Biochemist: Which surface of the target does this nanobody cover? Here are the sequences, numbered sequentially rather than by an antibody scheme.

Target, C-type lectin domain family 12 member B from Laurasiatheria: MEEEFLKAQISNLLMTQGQIAIKLCRELIIHTSDHRCNPCPKTWQWYQKSCYYFATNEEKTWSNSRKNCMDKNSTLVKIDSLEEKDFLKSQPFPKFSFFWLGLSWDPSGRSWLWEDGSVPSPFLFGTKEYAQTNGSKRCAYFQKGNVYLSRCSAEISWVCEKTAALVKIDDLD

Starting nanobody: QVQLQESGGGLVQAGGSLRLSCAASGNTSGVNTMGWYRQAPGKEREFVAAIAEDIEPNYADSVKGRFTISRDNAKNTVYLQMNSLKPEDTAVYYCASLANQYWGQGTQVTVSS

Backbone model:
């Protein structure tokens, strides 16, 4: 009980430190054009506290896209906020504008879940038809600001996401 | 690895229709998303439409309601039905595939007023 409370406080402090470090690094890049503190790997796009990999040359099933992201120590993209949704909508995808999300139907709980087990926020769905599965359409993709459902066997592009590194100041040296 | 050949362009009066074809050949396994781009003289190449199996067709706002993209998997061919054509639609139209990043020669569409 007391241990669980302390663990939660430690987790919150670490998260706050990471958020502050990312904000400072972003200000440094904007005002000085010093890109040495970019917390994301080469070819990944940095936005807020996350790094994004846009698969622009390949098309895979949902499961194979997920495996590709796991091999990169990441997950299929999760949309946590309206700001993140707008960021993804605004990205200049090289040829086509749709990609797999880390959102799929969980038949055991009869709900849509992100890969981390959380439920999607209501703002994500433009309508309420996502409250029920359409039988064979058990995976979700993003197209120009909207979330759609498809068979998980469809082969399209995907986006991976991972947390930007929390301690980047030492790595900048 | 995949060759894309556009056809069906030509000269048409405003309000008319054309149907473009894009035939895919070579190793077409793993080619799922196909689409169309266009480039008017002096302008950047712009997205027109895309189609993929089990995915809602995607259209540029400027062509929604007038253009329809479709696919014949047996022929490995993608079509762009262009209705209610406008002079602003005049451009070279290019077929595109995500699996191959090379642009073909395109097919010229000219819409006279």
């Amino acid at each position: 009980m007391e241990e669980e409370f302390l663990k939660a406080q430690i987790s919150n402090l670490l998260m706050t430190q990471g958020q502050i470090a990312i904000k400072l690094c972003r200000e440094l890049i904007i005002h000085t054009s010093d890109h040495r503190c970019n917390p994301c790997p080469k070819t990944w796009q940095w936005y807020q506290k996350s790094c994004y990999y846009f698969a622009t040359n390949e098309e895979k099933t949902w499961s194979n896209s997920r495996k590709n992201c796991m091999d990169k120590n990441s997950t299929l993209v999760k949309i946590d906020s309206l700001e993140e949704k707008d960021f993804l909508k605004s990205q200049p995808f090289p040829k086509f504008s749709f990609f797999w999300l880390g959102l799929s139907w969980d038949p055991s709980g009869r709900s849509w879940l992100w890969e981390d087990g959380s439920v999607p926020s209501p703002f994500l769905f433009g309508t309420k038809e996502y409250a029920q599965t359409n039988g064979s359409k058990r995976c979700a993709y993003f197209q120009k600001g909207n979330v759609y459902l498809s068979r998980c066997s469809a082969e399209i592009s995907w986006v991976c996401e991972k947390t930007a590194a929390l301690v980047k100041i030492d790595d900048l040296d | 690895q995949v060759q894309l050949q556009e056809s069906g362009g030509g000269l048409v009066q405003a309000g008319g229709s054309l149907r473009l074809s894009c035939a895919a050949s070579g190793n077409t396994s793993g080619v799922n998303t196909m689409g169309w781009y266009r480039q008017a003289p002096g302008k950047e190449r712009e997205f027109v439409a895309a189609i993929a199996e089990d995915i809602e067709p995607n259209y540029a706002d400027s062509v929604k309601g007038r253009f329809t993209i479709s696919r014949d998997n047996a022929k490995n061919t993608v079509y762009l039905q262009m209705n209610s054509l406008k002079p602003e639609d005049t451009a070279v139209y290019y077929c595109a595939s995500l699996a191959n990043q090379y642009w073909g020669q395109g097919t010229q569409v000219t819409v006279s007023s």

Structural biologist: It covers an aromatic patch formed by target F96, F98 and Y141, bordered by acidic E59 and E155 and basic K95, K144 and R151. All structures and binding changes here are computed predictions, unconfirmed by measurement.

Biochemist: Take I55Y+Y59W. In CDR2, I55 packs against target F98, Y141 and I156, while Y59 grazes target K144.

Structural biologist: The modelled interaction gets much weaker, and no reliable pose emerges. Tyrosine may crowd the isoleucine's site, though either mutation could be responsible.

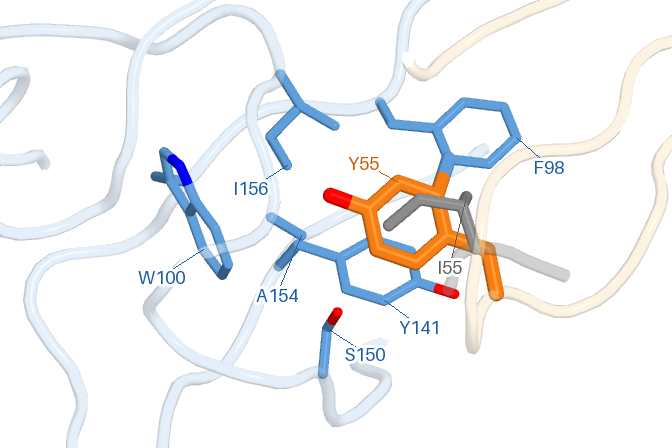
I55Y near target F98, Y141 and I156, with the old side chain gray, the new one orange and target residues blue. Dashes in these pictures mark polar contacts in a single prediction; the text follows the consensus of the predictions, so the two can differ.

Biochemist: What about N32S+G35L+N58A? In CDR1, N32 hydrogen-bonds to target E59 and E155, and G35 skims target F96. CDR2's N58 lies against target Q143 and K144.

Structural biologist: The modelled interaction gets stronger, making this the baseline. S32 keeps the bonds, L35 brushes target F96 and S97, and A50 and A58 now meet target F98. Nonpolar cover for that ring may outweigh lost contacts with target F96 and Y141.

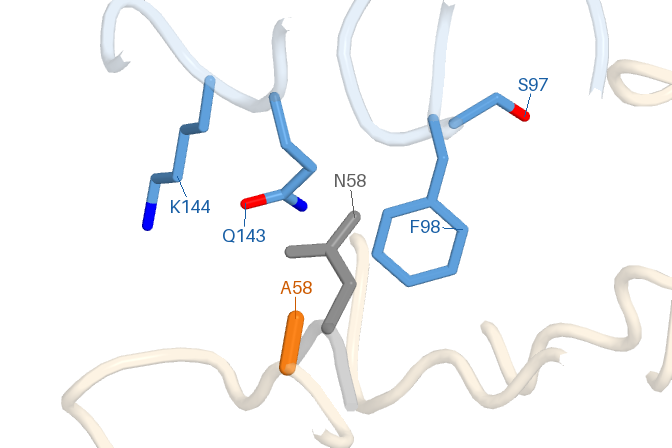
N58A with target F98, Q143 and K144.

Biochemist: And A50T+L98M? CDR2's A50 rests on target F98, and CDR3's L98 on target E59.

Structural biologist: This gives a weaker modelled interaction, so the baseline stays. T50 still touches target F98, but A58 no longer does, and M98 shifts to target N57. Threonine's extra bulk may disturb the packing around the ring.

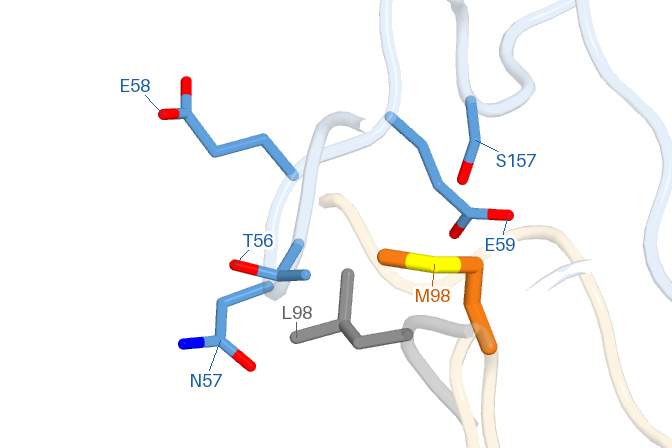
L98M with target N57, E58 and E59.

Biochemist: How does T33R+A52G fare? CDR1's T33 bonds to target E59 through backbone and side chain, and both it and CDR2's A52 contact target F98.

Structural biologist: The modelled interaction weakens sharply, with no dependable pose. Arginine could complement glutamate but is probably too long here, and glycine removes a methyl from the ring's cover.

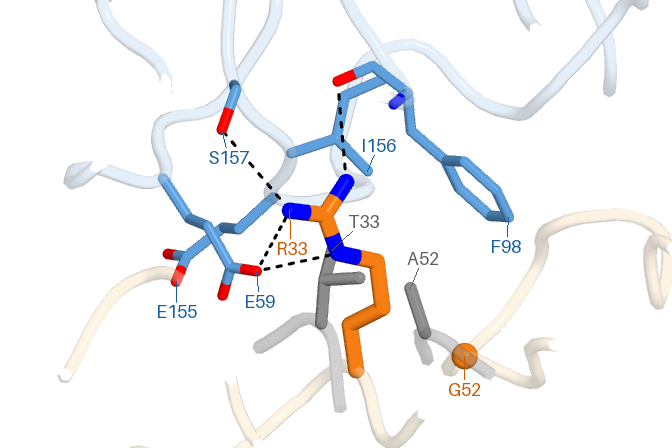
T33R+A52G with target E59, F98 and E155.

Biochemist: Consider G30V+S32N in CDR1. G30 barely reaches target E59 and E155; S32 bonds to both and packs against the latter.

Structural biologist: Here the modelled interaction gets weaker. N32 retains the bonds without the packing, and V30 makes no stable contact. The loop may need glycine's flexibility.

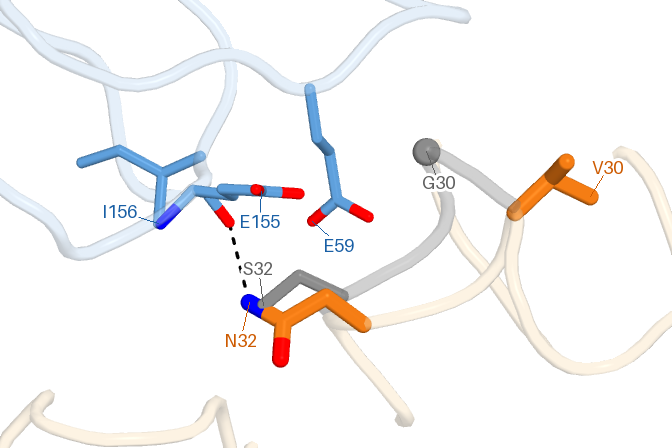
S32N+G30V with target E59, E155 and I156.

Biochemist: What happens with G30N+Q101N? Besides that glycine, it changes CDR3's Q101, which leans on target N57.

Structural biologist: A much weaker modelled interaction results. N30 only grazes target E59, the shorter N101 loses its contact, and I55 leaves target A154. Reduced reach and a stiffer loop could both contribute.

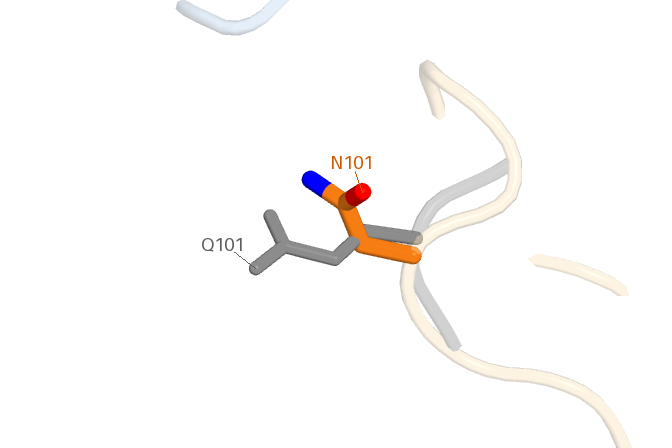
Q101N, with the old binder laid onto the new pose and no target residue close enough to draw.

Biochemist: And G30S+A52P+N100F? G30 skims the acidic edge, A52 sits on target F98, and CDR3's N100 has no steady partner.

Structural biologist: The modelled interaction is far weaker. P52 keeps the ring contact, but S30 and F100 find no partner, and S32 loses its bonds to target E59 and E155. CDR1 seems to have been displaced.

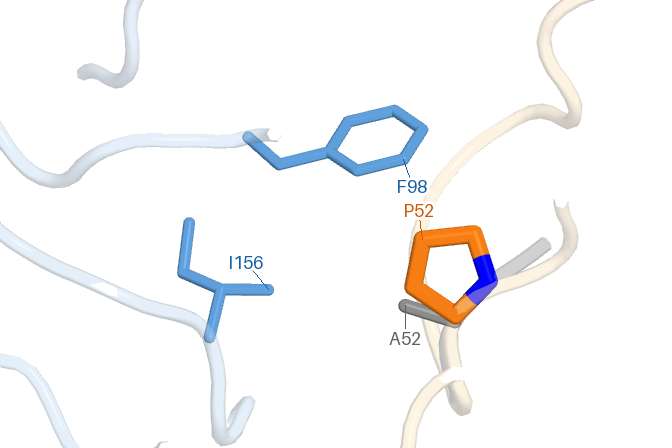
A52P with target F98 and I156.

Biochemist: What about S32W+I51W? S32 holds those two glutamates, while CDR2's I51 hardly touches target F98.

Structural biologist: They weaken the modelled interaction greatly. W32 still engages both glutamates and W51 remains marginal, but I55 leaves target A154 and binder K64 approaches target K144. Bulk may shift the nanobody, bringing like charges together.

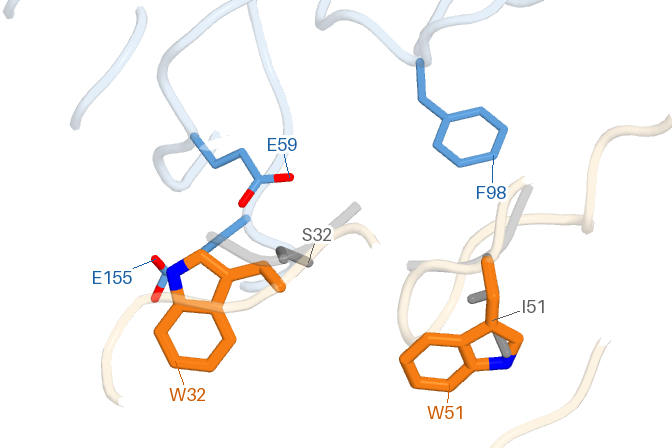
S32W+I51W with target E59, F98 and E155.

Biochemist: Take V31S+A52V. CDR1's V31 brushes target E59, and A52 meets target F98.

Structural biologist: The modelled interaction gets much weaker and the pose is uncertain. With the glycine and proline variants, this suggests position 52 suits alanine, though it never changes alone.

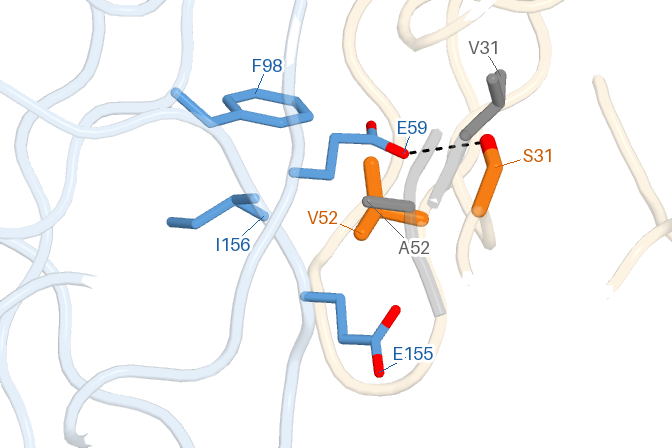
A52V+V31S with target E59, F98 and I156.

Biochemist: How about L98A+N100Q in CDR3? L98 presses on target E59, and N100 has no lasting contact.

Structural biologist: The modelled interaction strengthens, and this becomes the baseline. Both new residues touch only lightly, but L35 packs against target S97, A58 reaches target Q143, and framework Y37 bonds to target K95's backbone. Removing leucine's bulk may let the surfaces settle together.

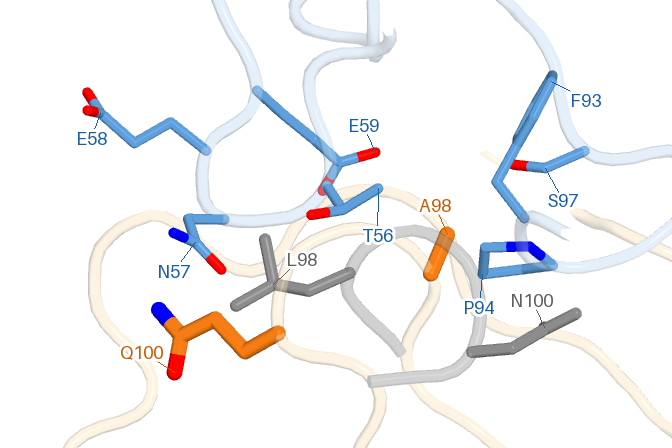
L98A+N100Q with target T56, N57, E59 and P94.

Biochemist: And G30A+T33S+I55L? G30 grazes target E59, T33 bonds to it and touches target F98, and I55 contacts target F98, Y141, A154 and I156.

Structural biologist: That makes the modelled interaction much weaker. A30 loses contact, S33 keeps the bonds but misses the ring, and L55 trades target A154 for S150. Even conservative swaps seem to spoil this fit.

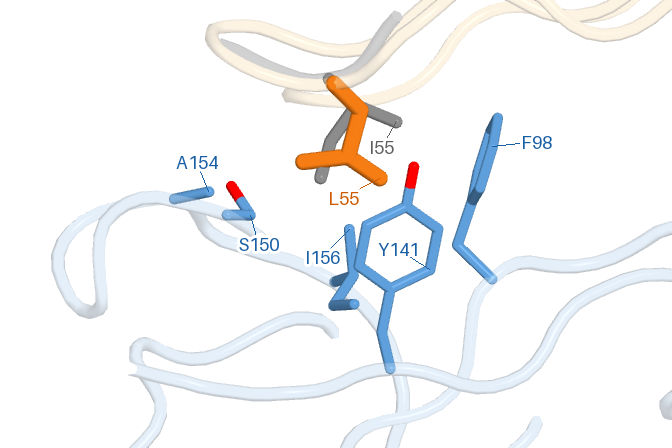
I55L with target F98, Y141, S150 and A154.

Biochemist: What of G30A+E56R+Q101L? G30 is again beside target E59, CDR2's E56 skims target F98 and Y141, and Q101 now rests on target P94.

Structural biologist: The modelled interaction weakens substantially. R56 makes backbone bonds with target Y141 and Q143 and packs against Y148, but A30 and L101 lack partners. L35 and I55 also lose contacts, possibly outweighing the gains.

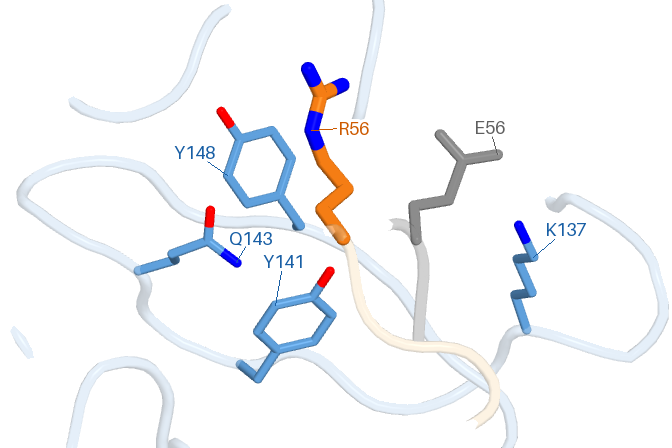
E56R with target Y141, Q143 and Y148.

Biochemist: Does G30T+E56Q differ, starting from the same light contacts?

Structural biologist: It too yields a far weaker modelled interaction. Q56 makes the contacts arginine does, T30 makes none, and Y37's bond to target K95 disappears. Neutral and positive replacements both fare poorly, but losing G30 could explain either result.

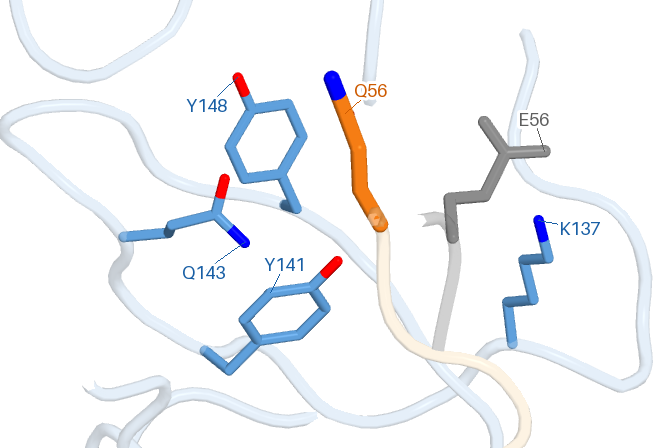
E56Q with target Y141, Q143 and Y148.

Biochemist: Consider D54P+I55M in CDR2. D54 has a backbone bond to target S150, and I55 occupies its hydrophobic site.

Structural biologist: The modelled interaction gets much weaker. M55 reaches further, to target W100 and S150, but P54, which lacks an amide hydrogen, loses the bond and packs against target R151. L35 and Y37 also lose contacts, suggesting a shifted fit.

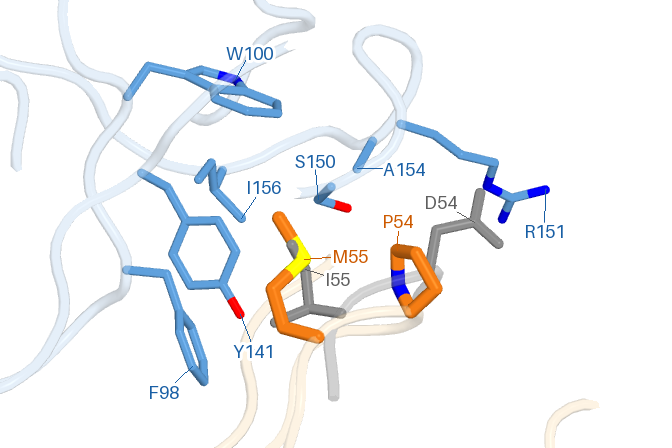
I55M+D54P with target F98, W100, S150 and R151.

Biochemist: And T33S+L35M? T33 bridges target E59 and F98, while L35 lies against target S97.

Structural biologist: The modelled interaction comes out far weaker. M35 keeps its contact and S33 its bonds, but S33 again misses target F98, and Y37's bond goes. Threonine's methyl probably matters alongside its hydroxyl.

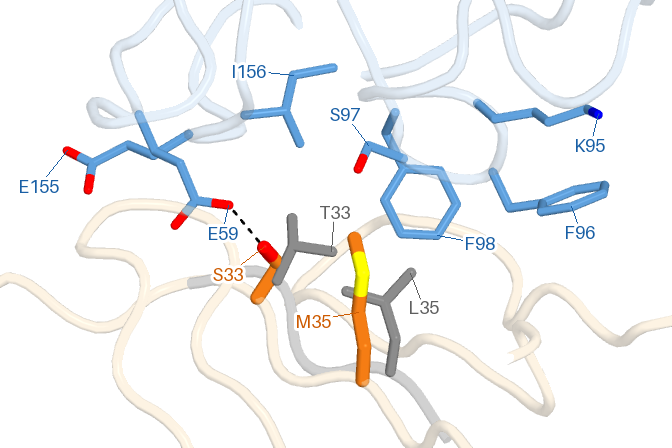
T33S+L35M with target E59, S97 and F98.

Biochemist: What about I55N+E56D+Q101E? I55 sits among target F98, Y141, A154 and I156, E56 brushes those rings, and Q101 touches target P94.

Structural biologist: The modelled interaction weakens greatly, in a different pose. D56 forms a salt bridge with target K144, and E101 with target K137 and R151, while N55 has no steady contact. Those charge pairs apparently cannot replace the hydrophobic anchor.

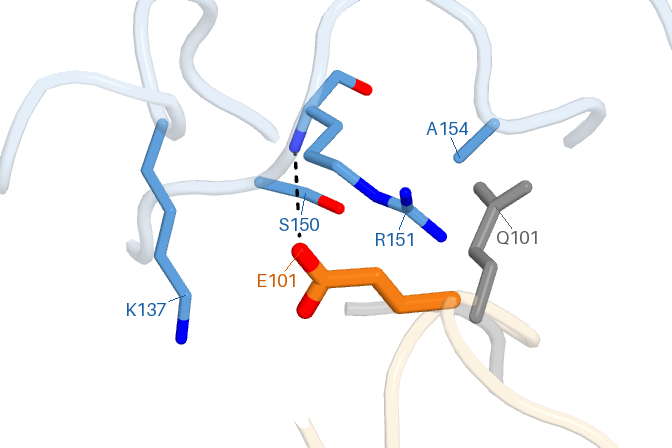
Q101E with target K137 and R151, the old binder laid onto the new pose.

Biochemist: Take T33D+L35R, replacing the residues against target E59, F98 and S97.

Structural biologist: The modelled interaction is much weaker, without a credible pose. Aspartate would probably repel target E59, and arginine would bring charge into a tightly packed spot.

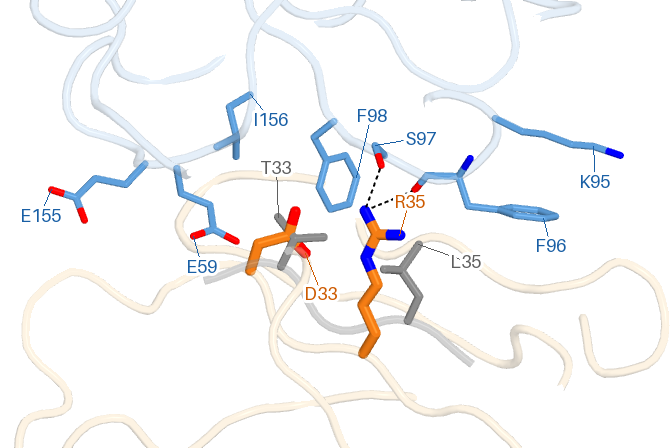
T33D+L35R with target E59, S97 and F98.

Biochemist: And S32N+Q100G? S32 bonds to target E59 and E155, and Q100 grazes target T56 and N57.

Structural biologist: The modelled interaction gets stronger, giving a new baseline. N32 keeps both bonds, G100 forms a backbone-to-backbone bond with target T56, and D54 gains target A154. Glycine plausibly lets CDR3 approach closer. Since S32N appears in both stronger and weaker variants, its partner mutations may matter more.

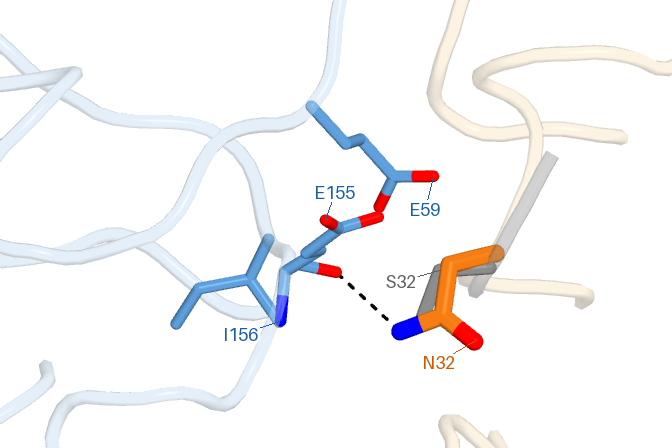
S32N with target E59, E155 and I156.

Biochemist: Which design comes out best overall?

Structural biologist: This one, carrying G35L+N58A+L98A+N100G, with position 32 back to asparagine. Its modelled interaction is far stronger than the starting nanobody's, and the interface is confidently predicted.

Final nanobody: QVQLQESGGGLVQAGGSLRLSCAASGNTSGVNTMLWYRQAPGKEREFVAAIAEDIEPAYADSVKGRFTISRDNAKNTVYLQMNSLKPEDTAVYYCASAAGQYWGQGTQVTVSS

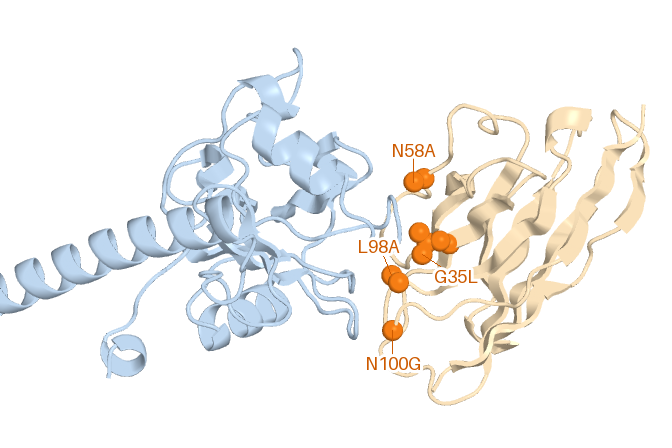
The final complex, target pale blue and binder pale orange, with side chains that differ from the start as orange spheres.

Biochemist: So what does this target want from a binder?

Structural biologist: The predictions favor compact, largely nonpolar cover for target F98 from binder T33, A50, A52 and A58, with I55 also reaching target Y141, A154 and I156. Binder L35, Y37 and F47 hold the target's K95 to S97 stretch.

Around that core, they favor hydrogen bonds: serine or asparagine at binder 32 for target E59 and E155, T33 for target E59, and D54's backbone for target S150. In CDR3, small A98 and G100 suit a close approach, with Q101 against target P94.

They disfavor replacing binder G30, reshaping positions 33, 52 or 55, and adding bulky aromatics or charges near the core. Because mutations always come in combination, each single-position preference remains an inference.